Nanobody substitutions against a DUF6894 domain-containing protein

The surface covered by the nanobody is a stretch of beta strand flanked by a helix and a loop, on a DUF6894 domain-containing protein from Hyphomicrobiales. Valine, leucine and glycine make its middle largely nonpolar, and acidic side chains lie around it.

Target sequence: MSIFYLHIRDGELLLADVEGQEFPDVEAAHAEAVRSAREMLAEKVKLGEIVDGQEIEIVDEAGDVVGLVPLKETFRVA

Starting nanobody: QVQLVESGGGLVQPGGSLRLSCAASGFVLEFFNMNWVRQPPGKGLEWVSDIGYIDGSATYVDSVEGRFTIIRDNDKKMVYLQMTSLKTEDTAVYYCAKDGYSYYRGEFVHEGQGTQVTVSS

The predicted pose of the binder on its target:
């Protein structure tokens, strides 16, 4: 189990995940980040907000960015 | 924890070939540019090649273009450097390197312990 931080990046603005969460590996943290990104997209759609270049940055305990989840890539438009 | 483990180096004669391997763990490989860098004896690090994650495009330093090929295999979590037509000036310790994610990143964040390539008759 390791702690990962799921920060929200919007251009130069970073909304930091101060507490983090424990996951068995980076793949589990990535799966949670995808789920969180989809929840954020759903709320933006409800509020009529623009889906822009926002993304979740997955950061490990060493402070390294170890994964990325662009919000727009978690939603498919047919 | 980000880890990169290079292997496949050795002693080879000029004109020979080697394939270097880099086993990657602790990050989602398919979202990062990956690089090979080398350190010739008594000299600093010099960039050799990179491969992008978006379109898989590869670039090379002029002195190795046409002789070296960088390869990414996201399923196996591997990066390779296929080297051919090796020259004595290719002698170096070769490192696999992960780019940092940032607007202002121009430097490599992580590299492995390296693998020695020696090209000598």
């Amino acid at each position: 189990m390791s702690i990962f931080y799921l920060h929200i990046r919007d251009g130069e603005l970073l909304l930091a995940d101060v507490e983090g969460q424990e996951f068995p590996d980076v793949e589990a943290a990535h799966a949670e980040a995808v789920r969180s990104a989809r929840e954020m997209l759903a709320e933006k759609v409800k509020l009529g907000e623009i889906v822009d270049g926002q993304e979740i940055e997955i950061v490990d305990e060493a402070g390294d960015v170890v994964g990325l989840v662009p919000l727009k890539e978690t939603f498919r438009v047919a | 924890q980000v880890q990169l483990v290079e292997s496949g180096g050795g002693l080879v004669q000029p004109g020979g070939s080697l394939r270097l391997s880099c086993a990657a763990s602790g990050f989602v490989l398919e979202f990062f540019n990956m690089n090979w860098v080398r350190q010739p004896p008594g000299k600093g690090l010099e960039w050799v090649s990179d491969i992008g994650y978006i379109d898989g495009s590869a670039t090379y330093v002029d002195s190795v273009e046409g002789r070296f090929t960088i390869i990414r295999d996201n399923d196996k979590k591997m990066v390779y450097l296929q080297m051919t037509s090796l020259k004595t000036e290719d002698t170096a310790v070769y490192y696999c390197a992960k780019d940092g994610y940032s607007y202002y990143r121009g430097e490599f964040v992580h590299e492995g312990q390296g693998t020695q390539v020696t090209v000598s008759s």

On the target, Val26, Glu27 and His30 are helical, Asp64 and Val65 lie in a loop, and Glu55, Val66, Gly67 and Leu68 lie in strands. Numbering is sequential along each chain and follows no antibody scheme. All structures here are generated by a model, and all effects on binding are predicted from them, not measured. Each design modifies the running best, initially the starting nanobody, which the model cannot place reliably on the target.

Design 1 changes valine 28 to leucine in the nanobody's first binding loop, CDR1, and is predicted to strengthen binding. A defined pose emerges, with Leu28 nestled against target Val26, His30 and Gly67 and its backbone hydrogen-bonded to that of Val66. The longer side chain plausibly fills the space between helix and strand, where glycine leaves room. Leu28 is carried forward.

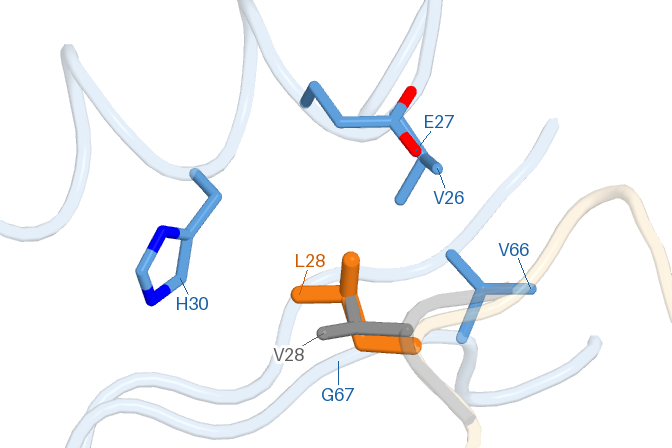
Valine 28 to leucine, with the old side chain in gray, the new one in orange, and target Val26, Glu27, His30, Val66 and Gly67 in blue. These views use one predicted model apiece and draw its polar contacts as dashes; the text goes by what most predictions agree on, which may be fewer bonds.

Design 2, tyrosine 103 to histidine in CDR3, is predicted to be neutral. The tyrosine has no consistent partner, whereas the histidine hydrogen-bonds to target Glu55. Such a bond may do little more than replace bonds to water. The running best is unchanged.

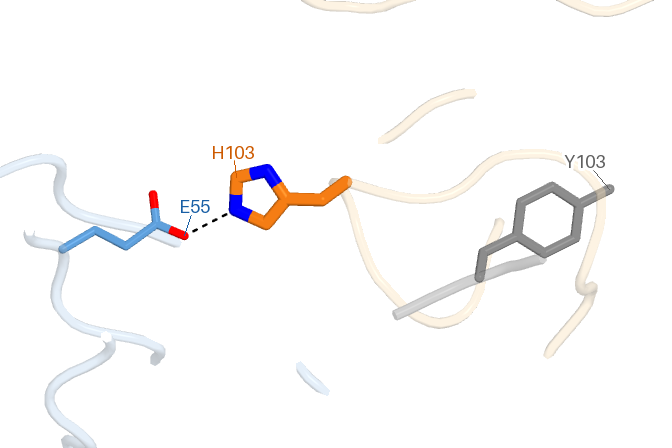
Tyrosine 103 to histidine beside target Glu55, with the old binder laid onto the new pose.

Design 3 combines phenylalanine 31 to tyrosine, tyrosine 101 to threonine and tyrosine 103 to histidine, and is more likely to bind, by the model. In CDR1, either ring at 31 rests on target Leu68. In CDR3, Thr101 keeps the tyrosine's contacts with target Val65 and Leu68 but gives up its hydrogen bond to Glu55, while His103 now lies against target Arg9. Since the histidine alone is neutral, the gain seems to need at least one of the other substitutions. All three enter the running best.

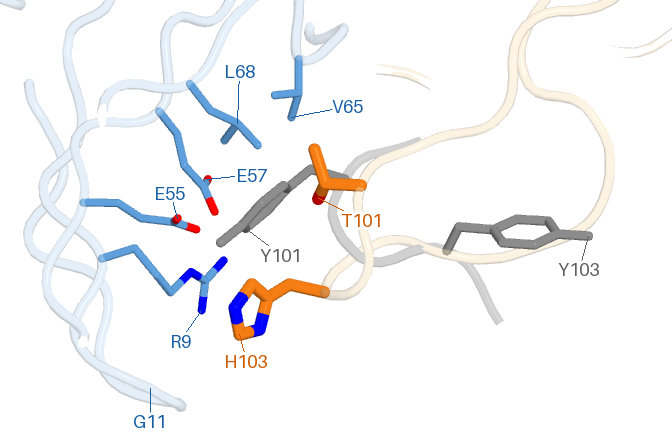
Tyrosine 101 to threonine and tyrosine 103 to histidine, with target residues including Arg9, Glu55, Val65 and Leu68.

Design 4 changes glycine 100 to lysine in CDR3 and is about as likely to bind as the running best, by the model. Glycine makes no lasting contact and lysine only grazes target Val65, while binder Tyr104 loses its hold on that same valine. The trade appears to offer little, and Gly100 stays.

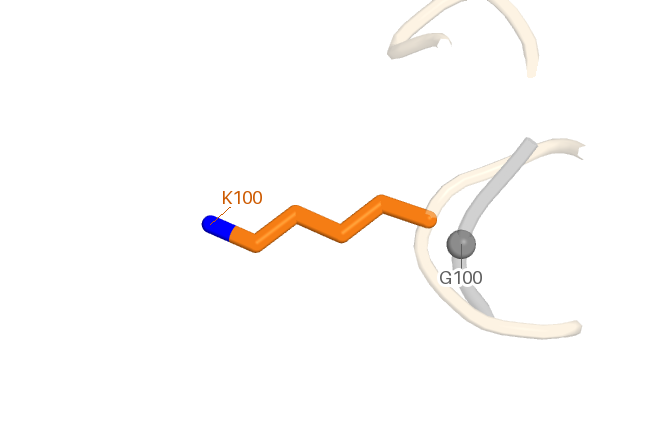
Glycine 100 to lysine, with no target residue close enough to be drawn.

In design 5, histidine 103 to aspartate is predicted to leave binding much the same. The contact with target Arg9 disappears, as do those of binder Thr101 with target Leu68 and binder Tyr104 with target Val65. These CDR3 contacts therefore seem to contribute little. His103 is retained.

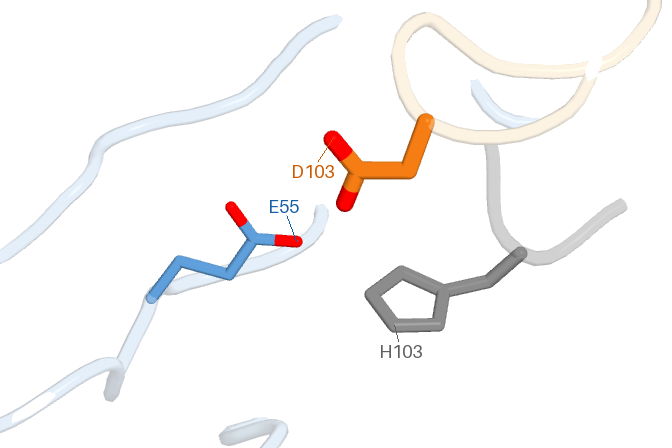
Histidine 103 to aspartate near target Glu55, with the old binder laid onto the new pose.

Design 6, glycine 26 to leucine at the start of CDR1, is predicted to diminish binding. Both residues merely brush target Val26 and Val66, so the contacts do not explain the loss. Glycine may permit a backbone shape that larger residues resist. It remains in place.

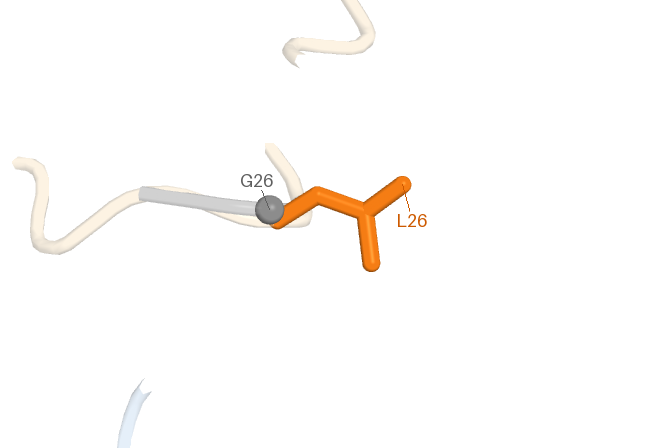
Glycine 26 to leucine, with no target residue near enough to appear.

Design 7 changes phenylalanine 27 to methionine and is less likely to bind, by the model. Either side chain leans on target Val66, and a new salt bridge between binder Lys77 and target Glu27 does not make up the difference. A flat, rigid ring may cover the valine or brace CDR1 better than a flexible chain. Phe27 stays.

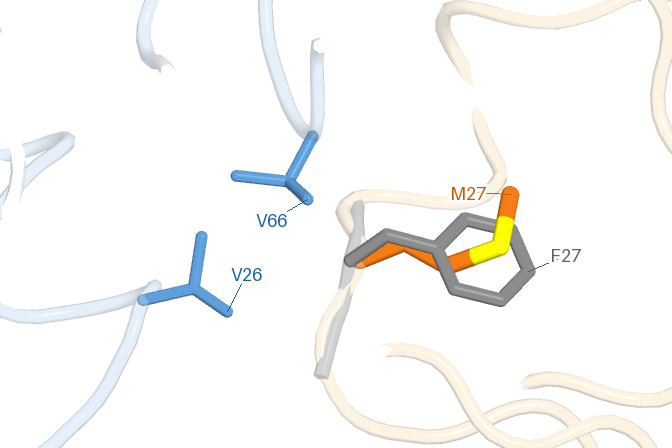
Phenylalanine 27 to methionine, with target Val26 and Val66.

Design 8 pairs glycine 26 to methionine with phenylalanine 27 to tryptophan, and is predicted to weaken binding greatly. The original residues sit by target Val66, but the variant has no reliable placement. Losing the glycine and enlarging the ring could each disturb CDR1, and their effects cannot be separated. Neither is kept.

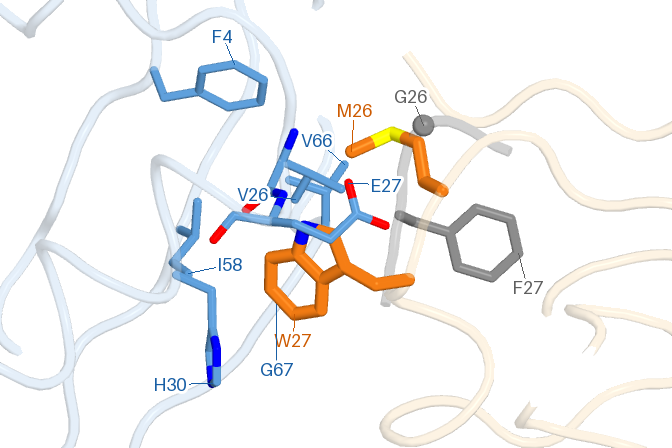
Glycine 26 to methionine and phenylalanine 27 to tryptophan, laid onto the earlier pose near target Val26, Glu27, His30 and Val66.

Design 9 pairs tyrosine 53 to tryptophan in CDR2 with serine 102 to proline in CDR3, and is predicted to boost binding. Neither old residue holds a steady contact, whereas both new ones press against target Leu68. Binder Thr101 leaves target Val65 and Leu68, and binder His103 moves from target Arg9 to Glu55. Enclosing the leucine with nonpolar rings probably outweighs the lost contacts, and proline may also stiffen the loop, though neither substitution is tested alone. This becomes the running best.

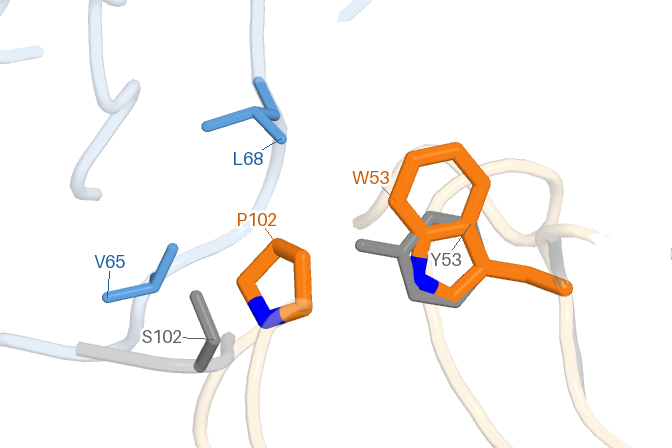
Tyrosine 53 to tryptophan and serine 102 to proline by target Val65 and Leu68, with the old binder laid onto the new pose.

Design 10 changes leucine 28 to threonine, tyrosine 31 to aspartate and proline 102 to glutamine, a set predicted to be strongly deleterious. In the running best, Leu28 fits between the target helix and Gly67, and Tyr31 and Pro102 meet target Leu68. With polar replacements, the model no longer settles on a pose. Loss of nonpolar packing is the likely cause, but no single substitution can be blamed. The set is dropped.

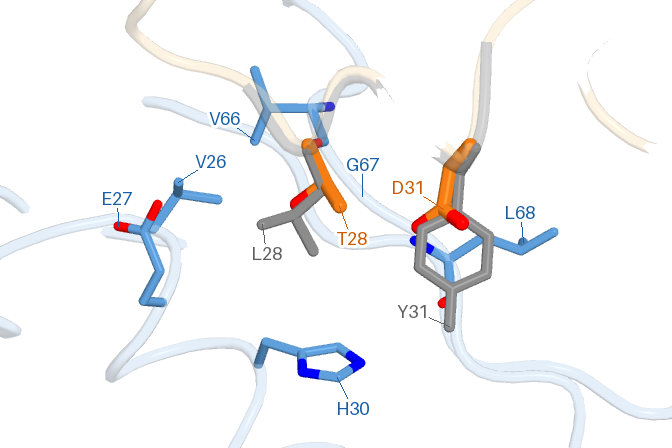
Leucine 28 to threonine and tyrosine 31 to aspartate, laid onto the earlier pose with target Val26, Glu27, His30 and Val66 through Leu68.

For design 11, valine 109 to aspartate near the end of CDR3, the predicted effect is neutral. Valine has no regular partner, and aspartate brings a negative charge close to target Asp64. Water may screen the expected repulsion. The running best keeps its valine.

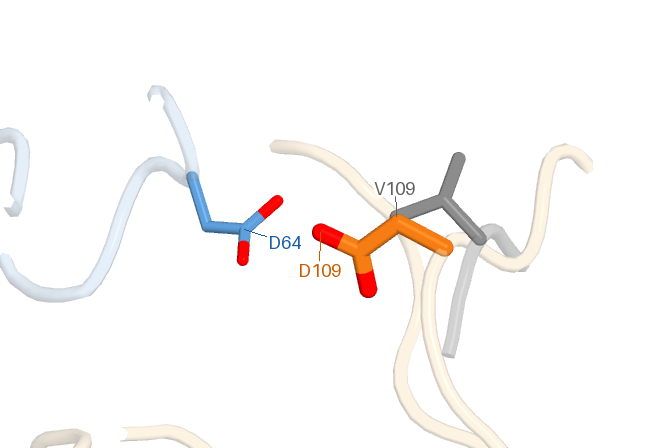
Valine 109 to aspartate, with target Asp64.

Design 12, glycine 26 to isoleucine with histidine 103 to methionine, is far less likely to bind, by the model. Gly26 skims target Val26 and Val66 and His103 hydrogen-bonds to Glu55, whereas the variant cannot be placed with confidence. Methionine cannot replace that bond, but position 103 has tolerated other changes, so suspicion leans toward the lost glycine without proof. Both substitutions are discarded.

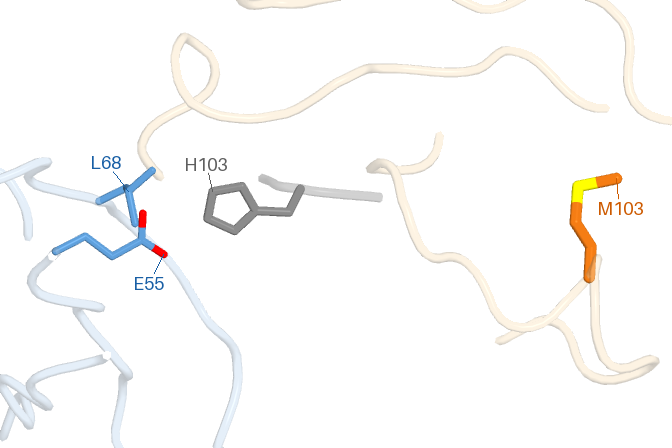
Histidine 103 to methionine, laid onto the earlier pose near target Glu55 and Leu68.

Design 13 changes phenylalanine 32 to tyrosine and proline 102 to tyrosine, and is predicted to diminish binding sharply. Phe32 in CDR1 lies across target Val65, Val66 and Gly67, and Pro102 meets Leu68; the variant yields no dependable pose. A buried hydroxyl at 32, or extra bulk and a looser backbone at 102, could be responsible. The running best stands.

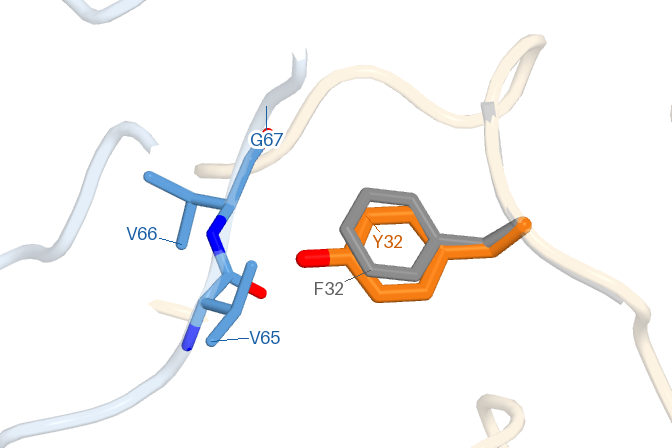
Phenylalanine 32 to tyrosine, laid onto the earlier pose over target Val65, Val66 and Gly67.

In design 14, phenylalanine 27 to isoleucine is predicted to weaken binding. As with methionine, contact with target Val66 persists and binder Lys77 gains a salt bridge to target Glu27. Both a flexible and a branched nonpolar chain fall short, suggesting that the ring's shape matters beyond its hydrophobicity. Phe27 is retained.

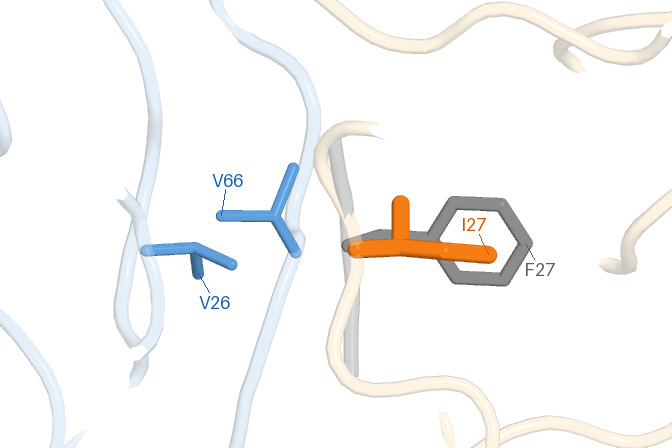
Phenylalanine 27 to isoleucine, with target Val26 and Val66.

Design 15 combines tryptophan 53 to tyrosine with lysine 98 to threonine, and is predicted to be highly deleterious. Tyrosine fails to keep the tryptophan's contact with target Leu68. At the base of CDR3, threonine loses the lysine's hydrogen bond to the backbone of target Val65, and binder Phe32 also slips off target Gly67. Both replacements may lack the necessary reach, though their shares of the loss are unknown. Neither is adopted.

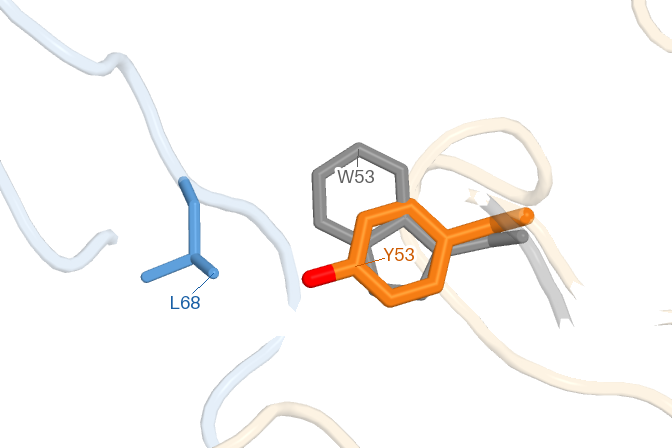
Tryptophan 53 to tyrosine, with target Leu68.

Design 16 changes tyrosine 104 to threonine and valine 109 to aspartate, and is predicted to strengthen binding. Neither residue at 104 steadily touches the target in this background, and Asp109 again sits near the like charge of target Asp64, so the contacts offer no explanation. Because Asp109 alone is neutral in design 11, the gain points to Thr104, by itself or together with the aspartate. Both are carried forward.

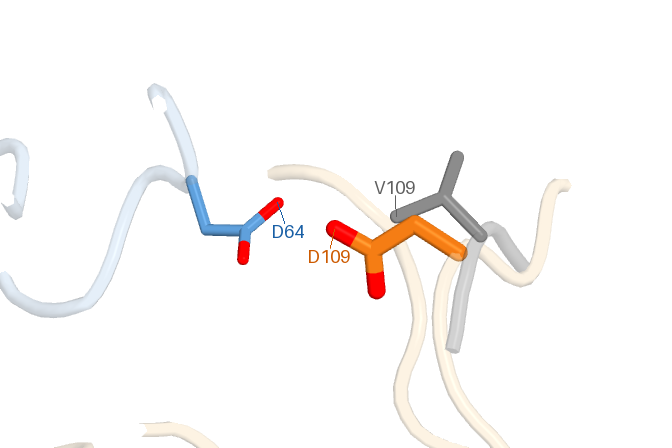
Valine 109 to aspartate beside target Asp64.

Design 16 is the best overall and is far more likely to bind than the starting nanobody, by the model, although confidence in its interface is only moderate.

Final nanobody: QVQLVESGGGLVQPGGSLRLSCAASGFLLEYFNMNWVRQPPGKGLEWVSDIGWIDGSATYVDSVEGRFTIIRDNDKKMVYLQMTSLKTEDTAVYYCAKDGTPHTRGEFDHEGQGTQVTVSS

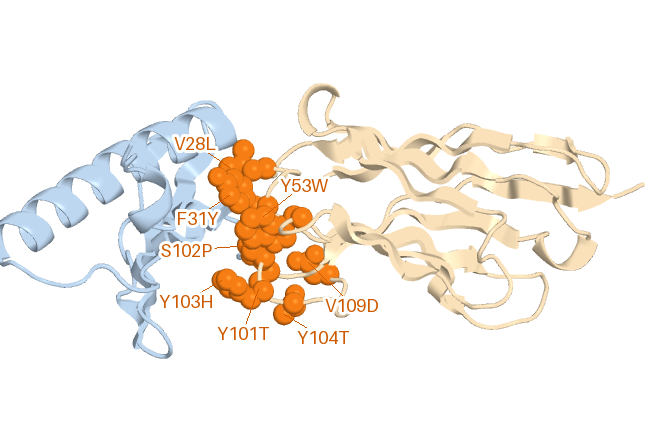
The whole final complex, with the target in pale blue, the binder in pale orange and side chains that differ from the start as orange spheres.

The predictions favor a binder that covers the target's Val65 to Leu68 stretch with well-fitted nonpolar side chains. In CDR1, that means leucine at 28 between helix and strand, its backbone bonded to target Val66, and phenylalanine at 27 against that valine; single substitutions support both. Evidence from combined substitutions favors phenylalanine at 32 across the strand, and tyrosine at 31, tryptophan at 53 and proline at 102 around target Leu68. Polar contacts complete the modelled interface: binder Lys98 reaches the target's Val65 backbone, while binder Lys77, His103 and His110 meet target Glu27, Glu55 and Asp64, respectively. Threonine is favored at 104 alongside Asp109, for no evident contact reason.

The predictions argue against bulky replacements for binder Gly26, nonaromatic chains at 27 and, less certainly, polar groups in place of the central nonpolar contacts or shorter side chains at 53 and 98. An added hydrogen bond or salt bridge at the acidic rim is not by itself a sign of stronger predicted binding.